# Nanobody variants against a bacterial iron-molybdenum cofactor biosynthesis domain

The target was a bacterial protein containing a dinitrogenase iron-molybdenum cofactor biosynthesis domain, and the binder was a 118-residue nanobody (VHH). All structures, and whether each change helped or hurt binding, were computed predictions that no experiment checked.

Target sequence: MKIAITAHGEDRQATVDSRFGRADYFVLYDEEKDAWTALPNTQNLEAAHGAGIQAGQTLAKTGARVLITGHVGPKAFKVLQAEQIAMYSLGEMNGTAAEALAAFQSGKLTAIAVPNALDMKK

Starting nanobody: EVQLVESGGGLVQPGGSLTLSCAASGSTSSISNMAWYRQAPGKKRELVAGINGDSSTYYMDSVKGRFTISRDNAKNSVYLQMNSLRAEDTAVYYCAAPRARPPPPIYWGQGTLVTVSS

Folding the sequences together gives this model.
Amino acid sequence: MKIAITAHGEDRQATVDSRFGRADYFVLYDEEKDAWTALPNTQNLEAAHGAGIQAGQTLAKTGARVLITGHVGPKAFKVLQAEQIAMYSLGEMNGTAAEALAAFQSGKLTAIAVPNALDMKK
Amino acid sequence: EVQLVESGGGLVQPGGSLTLSCAASGSTSSISNMAWYRQAPGKKRELVAGINGDSSTYYMDSVKGRFTISRDNAKNSVYLQMNSLRAEDTAVYYCAAPRARPPPPIYWGQGTLVTVSS
């Protein structure tokens, strides 16, 4: 099973990123291979609209089944759910991608059942 | 393993109200994260409303101000209060909860039919 984590860098030591659509990277862990890879999301950072939809489509192509992130908007949520990607919340965590993976594997992360980006007003 | 049981569906006139319930059973897991979906004949299943473990809520635009979700952790249940019902609200309503570990990522209930008709 592949597990994707939104992060500010490309390796397991990178700080997690609470943003989904605008995250710098997806750090991927393959449980079957015990291997880490990364996928840049920088092209989606420049999009005026639809960053969450594009990020969801990009992630689906990796074969990831789990996403660990902070907040997911309604349109991104719809794409991720259609691709059968389970979503888990970082909560207030600001550690590394490896720490986020460990928290998920130990059952400490809360699932995201519905979009939760609505509280991000400015 | 968790089982989700919906109740409260029925026939109601336009402008009427119904309360749907979703109860989780079969383990010590709480129903802390739950969403209501609906599927009308010939349409895709759509997300209606839900509540996350941090108590953040979501409503689809067409039900905002008419539907209210609430949770009773002591009864391991989530409720959908549906007011000012319209014909387009006619559907089978499903509760759904995330699994701890995929696949599949979601437990589904069996559904409860809501019919809004004169």

Numbering is sequential along each chain and follows no antibody scheme. The site on the target included a loop from Thr110 to Asn116, helix residues Pro74, Phe77, Gln81 and Phe104, strand residues Val66, Ala86 and Tyr88, and Glu31 and Gln84 in other loops. Each step made replacements in the parent, meaning the best binder up to that point.

## CDR3 and the CDR2 turn

Step 1, S55G+R99G, was superior by the score and became the parent. Binder position 55 had no stable contact with either residue in place. Arg99 had made a backbone hydrogen bond to target Tyr88, whereas Gly99 only grazed target Tyr88 and Ala111. These contacts did not explain the gain, and neither replacement could be credited alone.

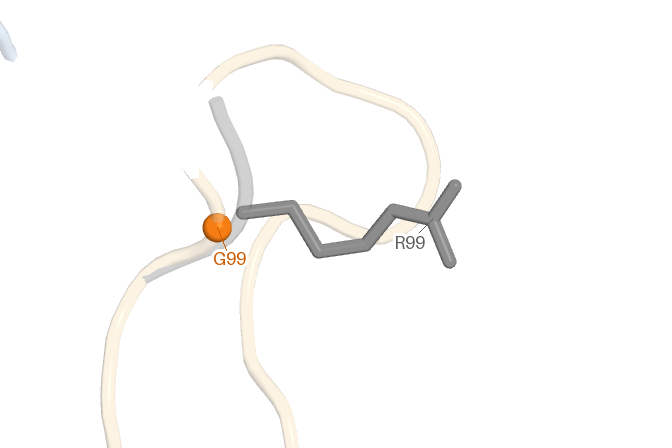
R99G, with no target residue near enough to draw; close-ups show the old side chain gray, the new one orange and target residues blue. Throughout, dashed lines are the polar contacts of just the one model drawn; the description keeps to bonds found in a majority of the models.

With P98F in step 2, the modelled interface deteriorated sharply. Pro98 had rested against target Ala111 and Ala113, and the variant could not be placed reliably. An aromatic ring was probably too large for this close approach, and proline's restraint on CDR3 may also have mattered.

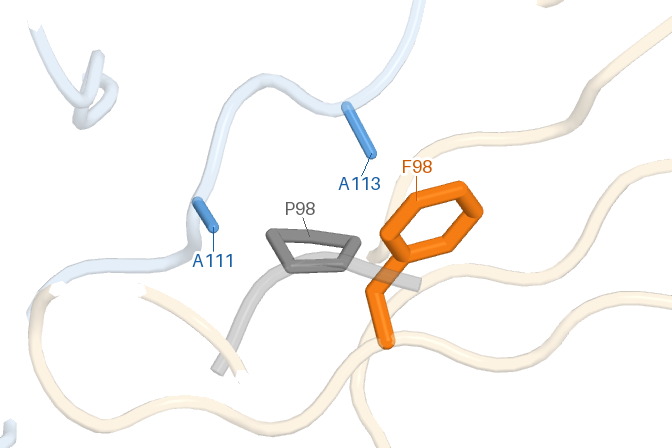
P98F beside target Ala111 and Ala113.

Step 3 tried S56N, which was far inferior by the score. Ser56 had only brushed target Asn116, yet with asparagine no dependable binding arrangement emerged. So light a contact offered little explanation for so large a loss.

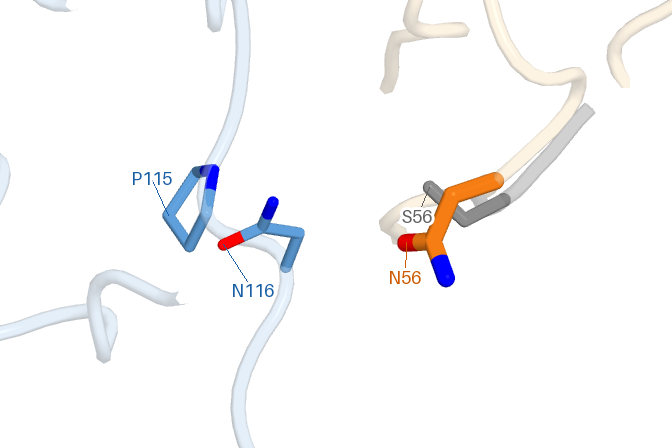
S56N with target Pro115 and Asn116.

P105T, in step 4, left the score essentially unchanged, and the parent was kept. Pro105 had lightly touched target Gln84 and Ala86, while threonine held no lasting contact. Binder Pro102 traded target Val66, Ala86 and Tyr88 for Phe104, and binder Asn33 gained a hydrogen bond to the target's Ala111 backbone and packing against Ala113. Gains and losses may have cancelled.

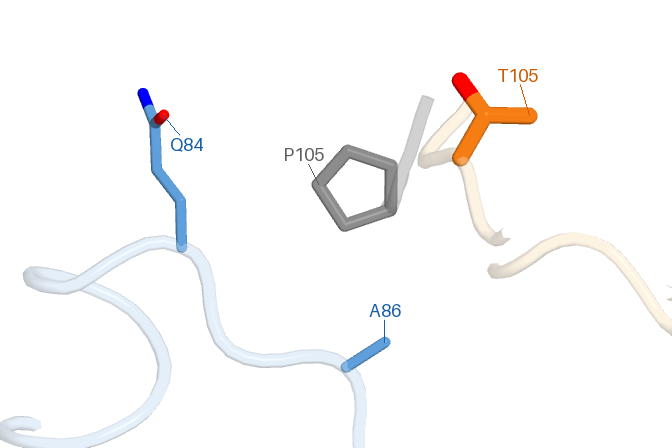
P105T near target Gln84 and Ala86.

## Around target Ala113 and Val114

In step 5, A35R+I51W made the modelled interface deteriorate greatly. Binder Ala35 and Ile51 had both been in marginal contact with target Ala113 and Val114, and the variant had no convincing placement. Added bulk, or a charge beside nonpolar residues, could have been responsible, but the replacements were not separated.

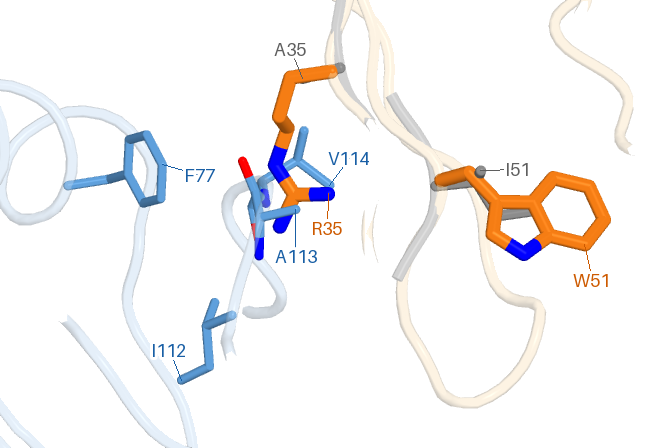
A35R+I51W laid onto the parent's pose, with target Phe77, Ile112, Ala113 and Val114.

In step 6, I106F improved the modelled interface and was carried forward. Ile106 had scarcely reached target Gln81, whereas Phe106 packed against target Ala113, suggesting that the ring extended to nonpolar surface that isoleucine missed. Binder Asn33 also gained a hydrogen bond to the target's Ala111 backbone and packing on Ala113, although these had appeared in step 4 without net benefit.

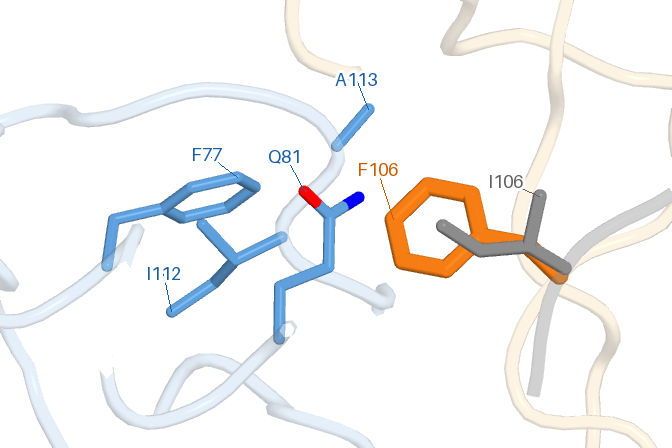
I106F among target Phe77, Gln81, Ile112 and Ala113.

N33Y followed in step 7 and was greatly inferior by the score. Asn33 had bonded to the backbone of target Ala111 and lain against Ala113; tyrosine gave no trustworthy model of the complex. There was probably too little room for its ring beside the target loop.

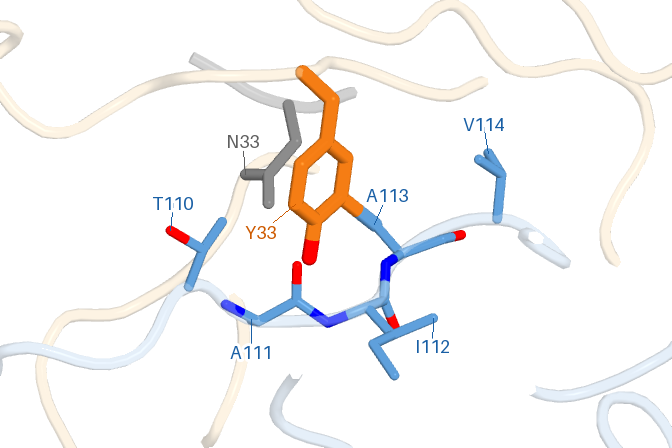
N33Y alongside the target loop from Thr110 to Val114.

The modelled interface deteriorated severely with N52M in step 8. Asn52 had hydrogen-bonded to the backbone of target Ala113 and Val114, and the variant did not settle into a reliable pose. Methionine lacks the amide that pairs with exposed peptide groups, a likely reason for the loss.

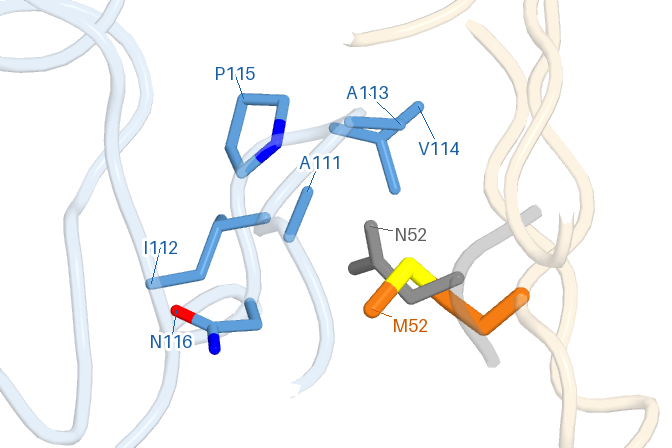
N52M facing the target loop from Ala111 to Asn116.

## CDR3 near target Gln84 and Ala86

Step 9, P105Q, was inferior by the score. In this parent Pro105 packed against target Gln84 and Ala86, but glutamine found no steady partner. Binder Ala100 lost its backbone hydrogen bond to target Tyr88, and binder Arg101 lost its salt bridge with target Glu31 and its packing on Phe104. New packing, of binder Asn52 on target Val114 and binder Pro104 on target Ala86, apparently did not compensate. Since threonine had been tolerated in an earlier parent, the cost seemed to lie in this particular rearrangement of CDR3 more than in a strict need for proline.

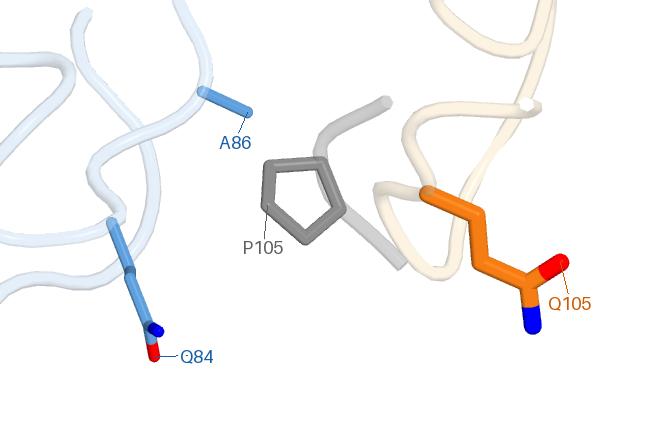
P105Q beside target Gln84 and Ala86.

## The CDRs along the target loop

G50M, in step 10, caused a large deterioration of the modelled interface. Gly50 had sat just within reach of target Val114, and with methionine the binder's position became uncertain. Having no side chain here plausibly let the target loop lie close.

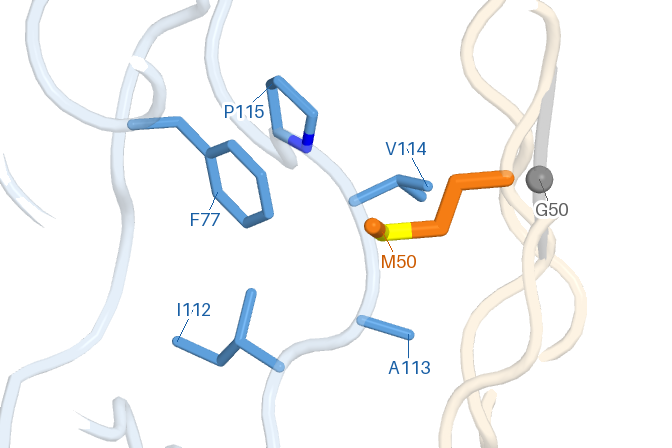
G50M laid onto the parent's pose, with target Phe77 and Ile112 to Pro115.

N33G, in step 11, proved superior by the score and became the parent. Asparagine's hydrogen bond to the target's Ala111 backbone disappeared, and its packing on Ala113 dwindled to a light touch. Binder Ala100 also lost its backbone bond to target Tyr88. The contacts therefore did not account for the gain, but together with the tyrosine result it suggested that clearance at position 33 mattered more than a hydrogen bond.

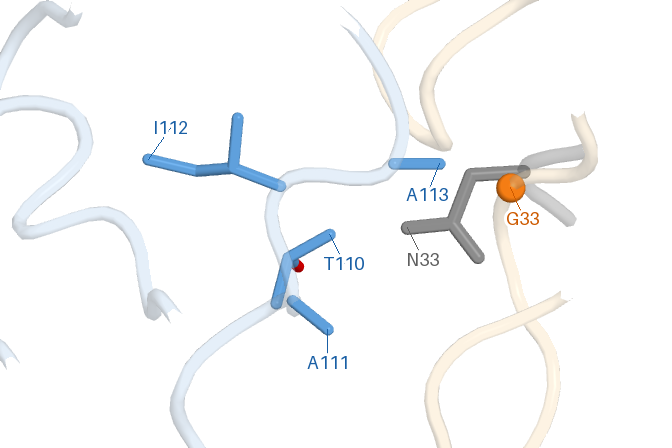
N33G alongside target Thr110 to Ala113.

Step 12 combined A35W+P98S and was far inferior by the score. Ala35 had skimmed target Ala113 and Val114, and Pro98 had packed against target Ala111 and Ala113; the variant yielded no credible complex. Tryptophan may have crowded the target loop, or serine may have loosened CDR3, and the step could not distinguish these.

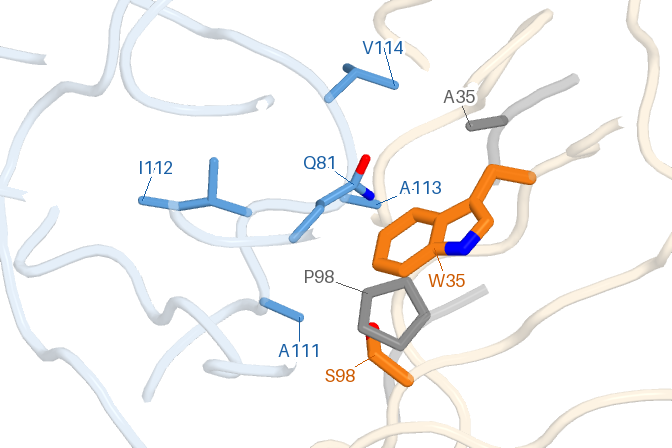
A35W+P98S with target Gln81 and Ala111 to Val114.

The modelled interface deteriorated with P98L in step 13. Leucine kept proline's packing against target Ala111 and Ala113, but contacts shifted elsewhere. Binder framework residues Tyr37 and Leu47 lost their packing on target Gln81 and Phe77, respectively. A backbone bond to target Tyr88, which binder Gly99 made in this parent, passed to Ala100, while binder Pro102 and Pro104 gained packing on target Phe104 and Ala86. Leucine seemed easier to accommodate than phenylalanine, though at the expense of the framework's fit against the target helix.

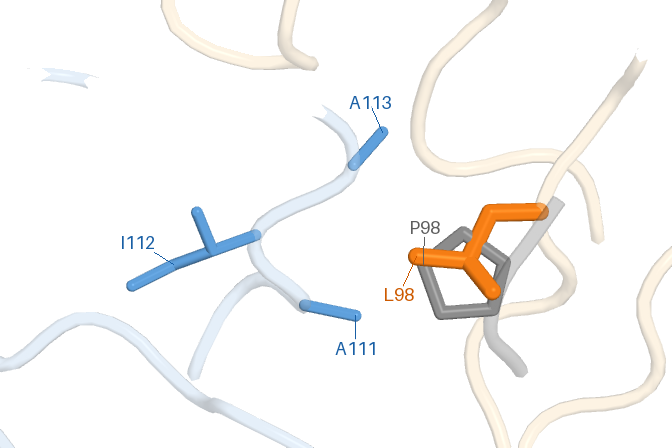
P98L against target Ala111, Ile112 and Ala113.

## The CDR2 face

Step 14 introduced N52Y, which was much inferior by the score. Asn52's hydrogen bonds to the backbone of target Ala113 and Val114 gave way to a complex that could not be modelled reliably. Tyrosine can form hydrogen bonds, but its hydroxyl probably sat too far out to stand in for the short amide.

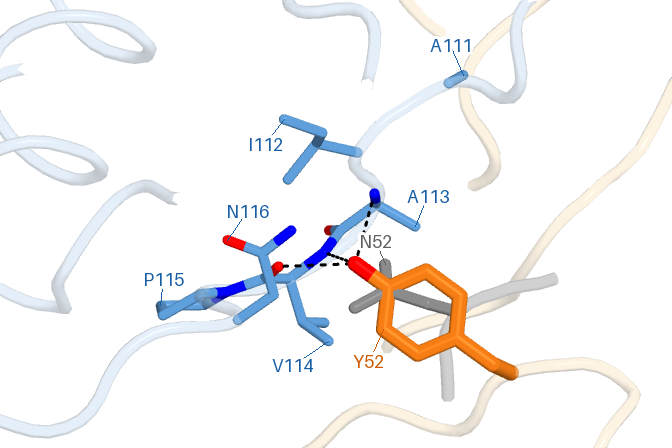
N52Y with target Ala111 to Asn116.

Y58F made no appreciable difference to the score in step 15 and was not carried forward. Phenylalanine covered target Pro74, Val114 and Pro115 just as tyrosine had. The ring thus appeared to do the work on this nonpolar patch, with the hydroxyl dispensable.

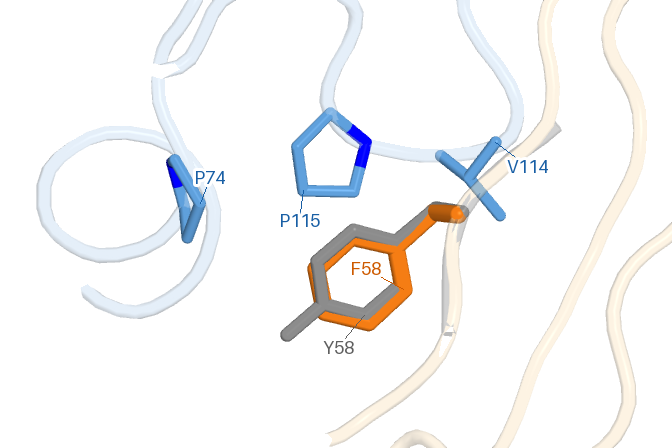
Y58F against target Pro74, Val114 and Pro115.

With G50V+G53Y in step 16, the modelled interface deteriorated steeply. Gly50 had made only glancing contact with target Val114, as had Gly53 with target Thr110, and the variant lacked a well-defined pose. Crowding at position 50 would agree with the methionine result, leaving the effect of Tyr53 unknown.

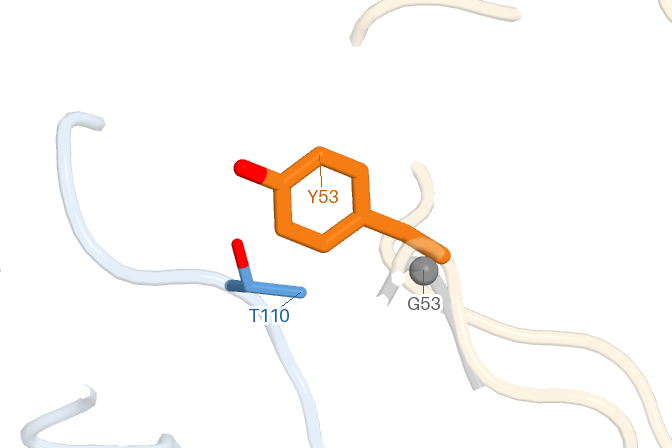
G53Y laid onto the parent's pose, near target Thr110.

Step 17, N52H+Y58M, was inferior by a wide margin on the score. The parent had bonded to the target's Ala113 and Val114 backbone through Asn52 and covered target Pro74, Val114 and Pro115 with Tyr58. The variant could not be positioned with confidence. Losing Asn52 might have sufficed, given steps 8 and 14, although removing the ring at position 58 could have contributed.

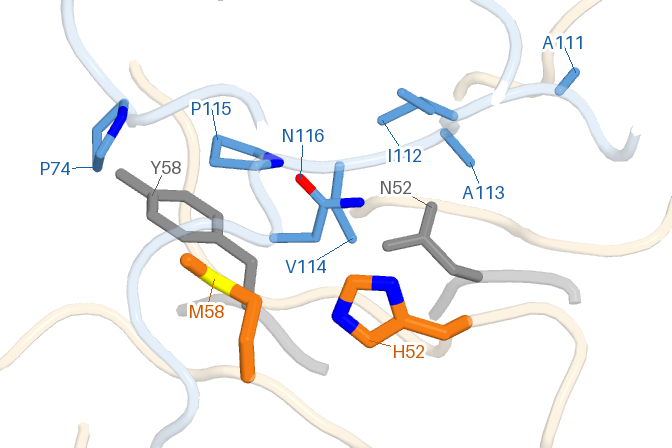
N52H+Y58M with target Pro74 and Ala111 to Asn116.

## CDR3 near target Tyr88

In step 18, G99L made the modelled interface deteriorate. Leucine preserved glycine's backbone hydrogen bond to target Tyr88. However, binder Arg101 lost its salt bridge with target Glu31, its backbone bond to Tyr88 and its packing on Phe104, which binder Pro102 now contacted. Glycine may have allowed a loop shape that positioned Arg101 well.

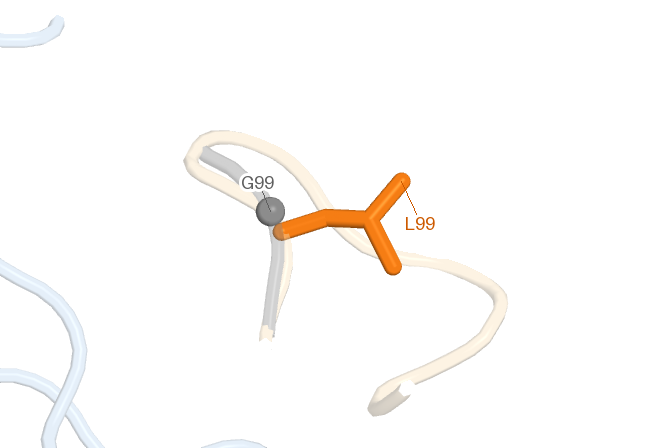
G99L, with no target residue near enough to draw.

## The whole interface

The best design was the variant from step 11, carrying N33G+S55G+R99G+I106F. It was far superior to the start by the score, and its interface was predicted with confidence.

Final nanobody: EVQLVESGGGLVQPGGSLTLSCAASGSTSSISGMAWYRQAPGKKRELVAGINGDGSTYYMDSVKGRFTISRDNAKNSVYLQMNSLRAEDTAVYYCAAPGARPPPPFYWGQGTLVTVSS

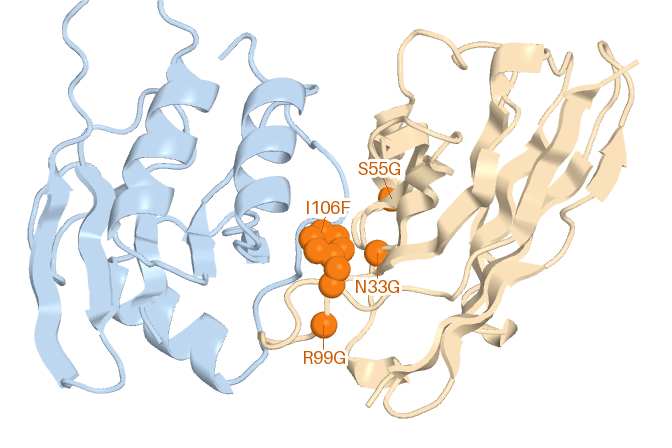
The final complex, with the target pale blue, the binder pale orange and side chains that differ from the start as orange spheres.

The predictions favored a binder that fitted closely along the target loop from Ala111 to Pro115. That meant asparagine at binder position 52 to hydrogen-bond with the loop's backbone, proline at 98 against its alanines, and an aromatic ring at 58, tyrosine or phenylalanine, over target Pro74, Val114 and Pro115. Glycine was preferred at binder position 33 and phenylalanine at 106. In the framework, Leu47 packed against target Phe77, Val114 and Pro115, and Tyr37 against target Gln81, though neither was varied.

Along CDR3, the favored arrangement had Gly99 and Arg101 making backbone bonds to target Tyr88, with Arg101 also pairing with target Glu31 and lying against Phe104. Binder Pro102 covered target Val66, Ala86 and Tyr88, and binder Pro105 met target Gln84.

The predictions argued against replacing binder Asn52 or Pro98, adding bulk at 33 or 50, and introducing Asn56, Leu99 or Gln105. Large residues at 35, 51 and 53 were also suspect, but were tried only in pairs. On this target, a small binder residue with little contact was seldom a sign of spare room.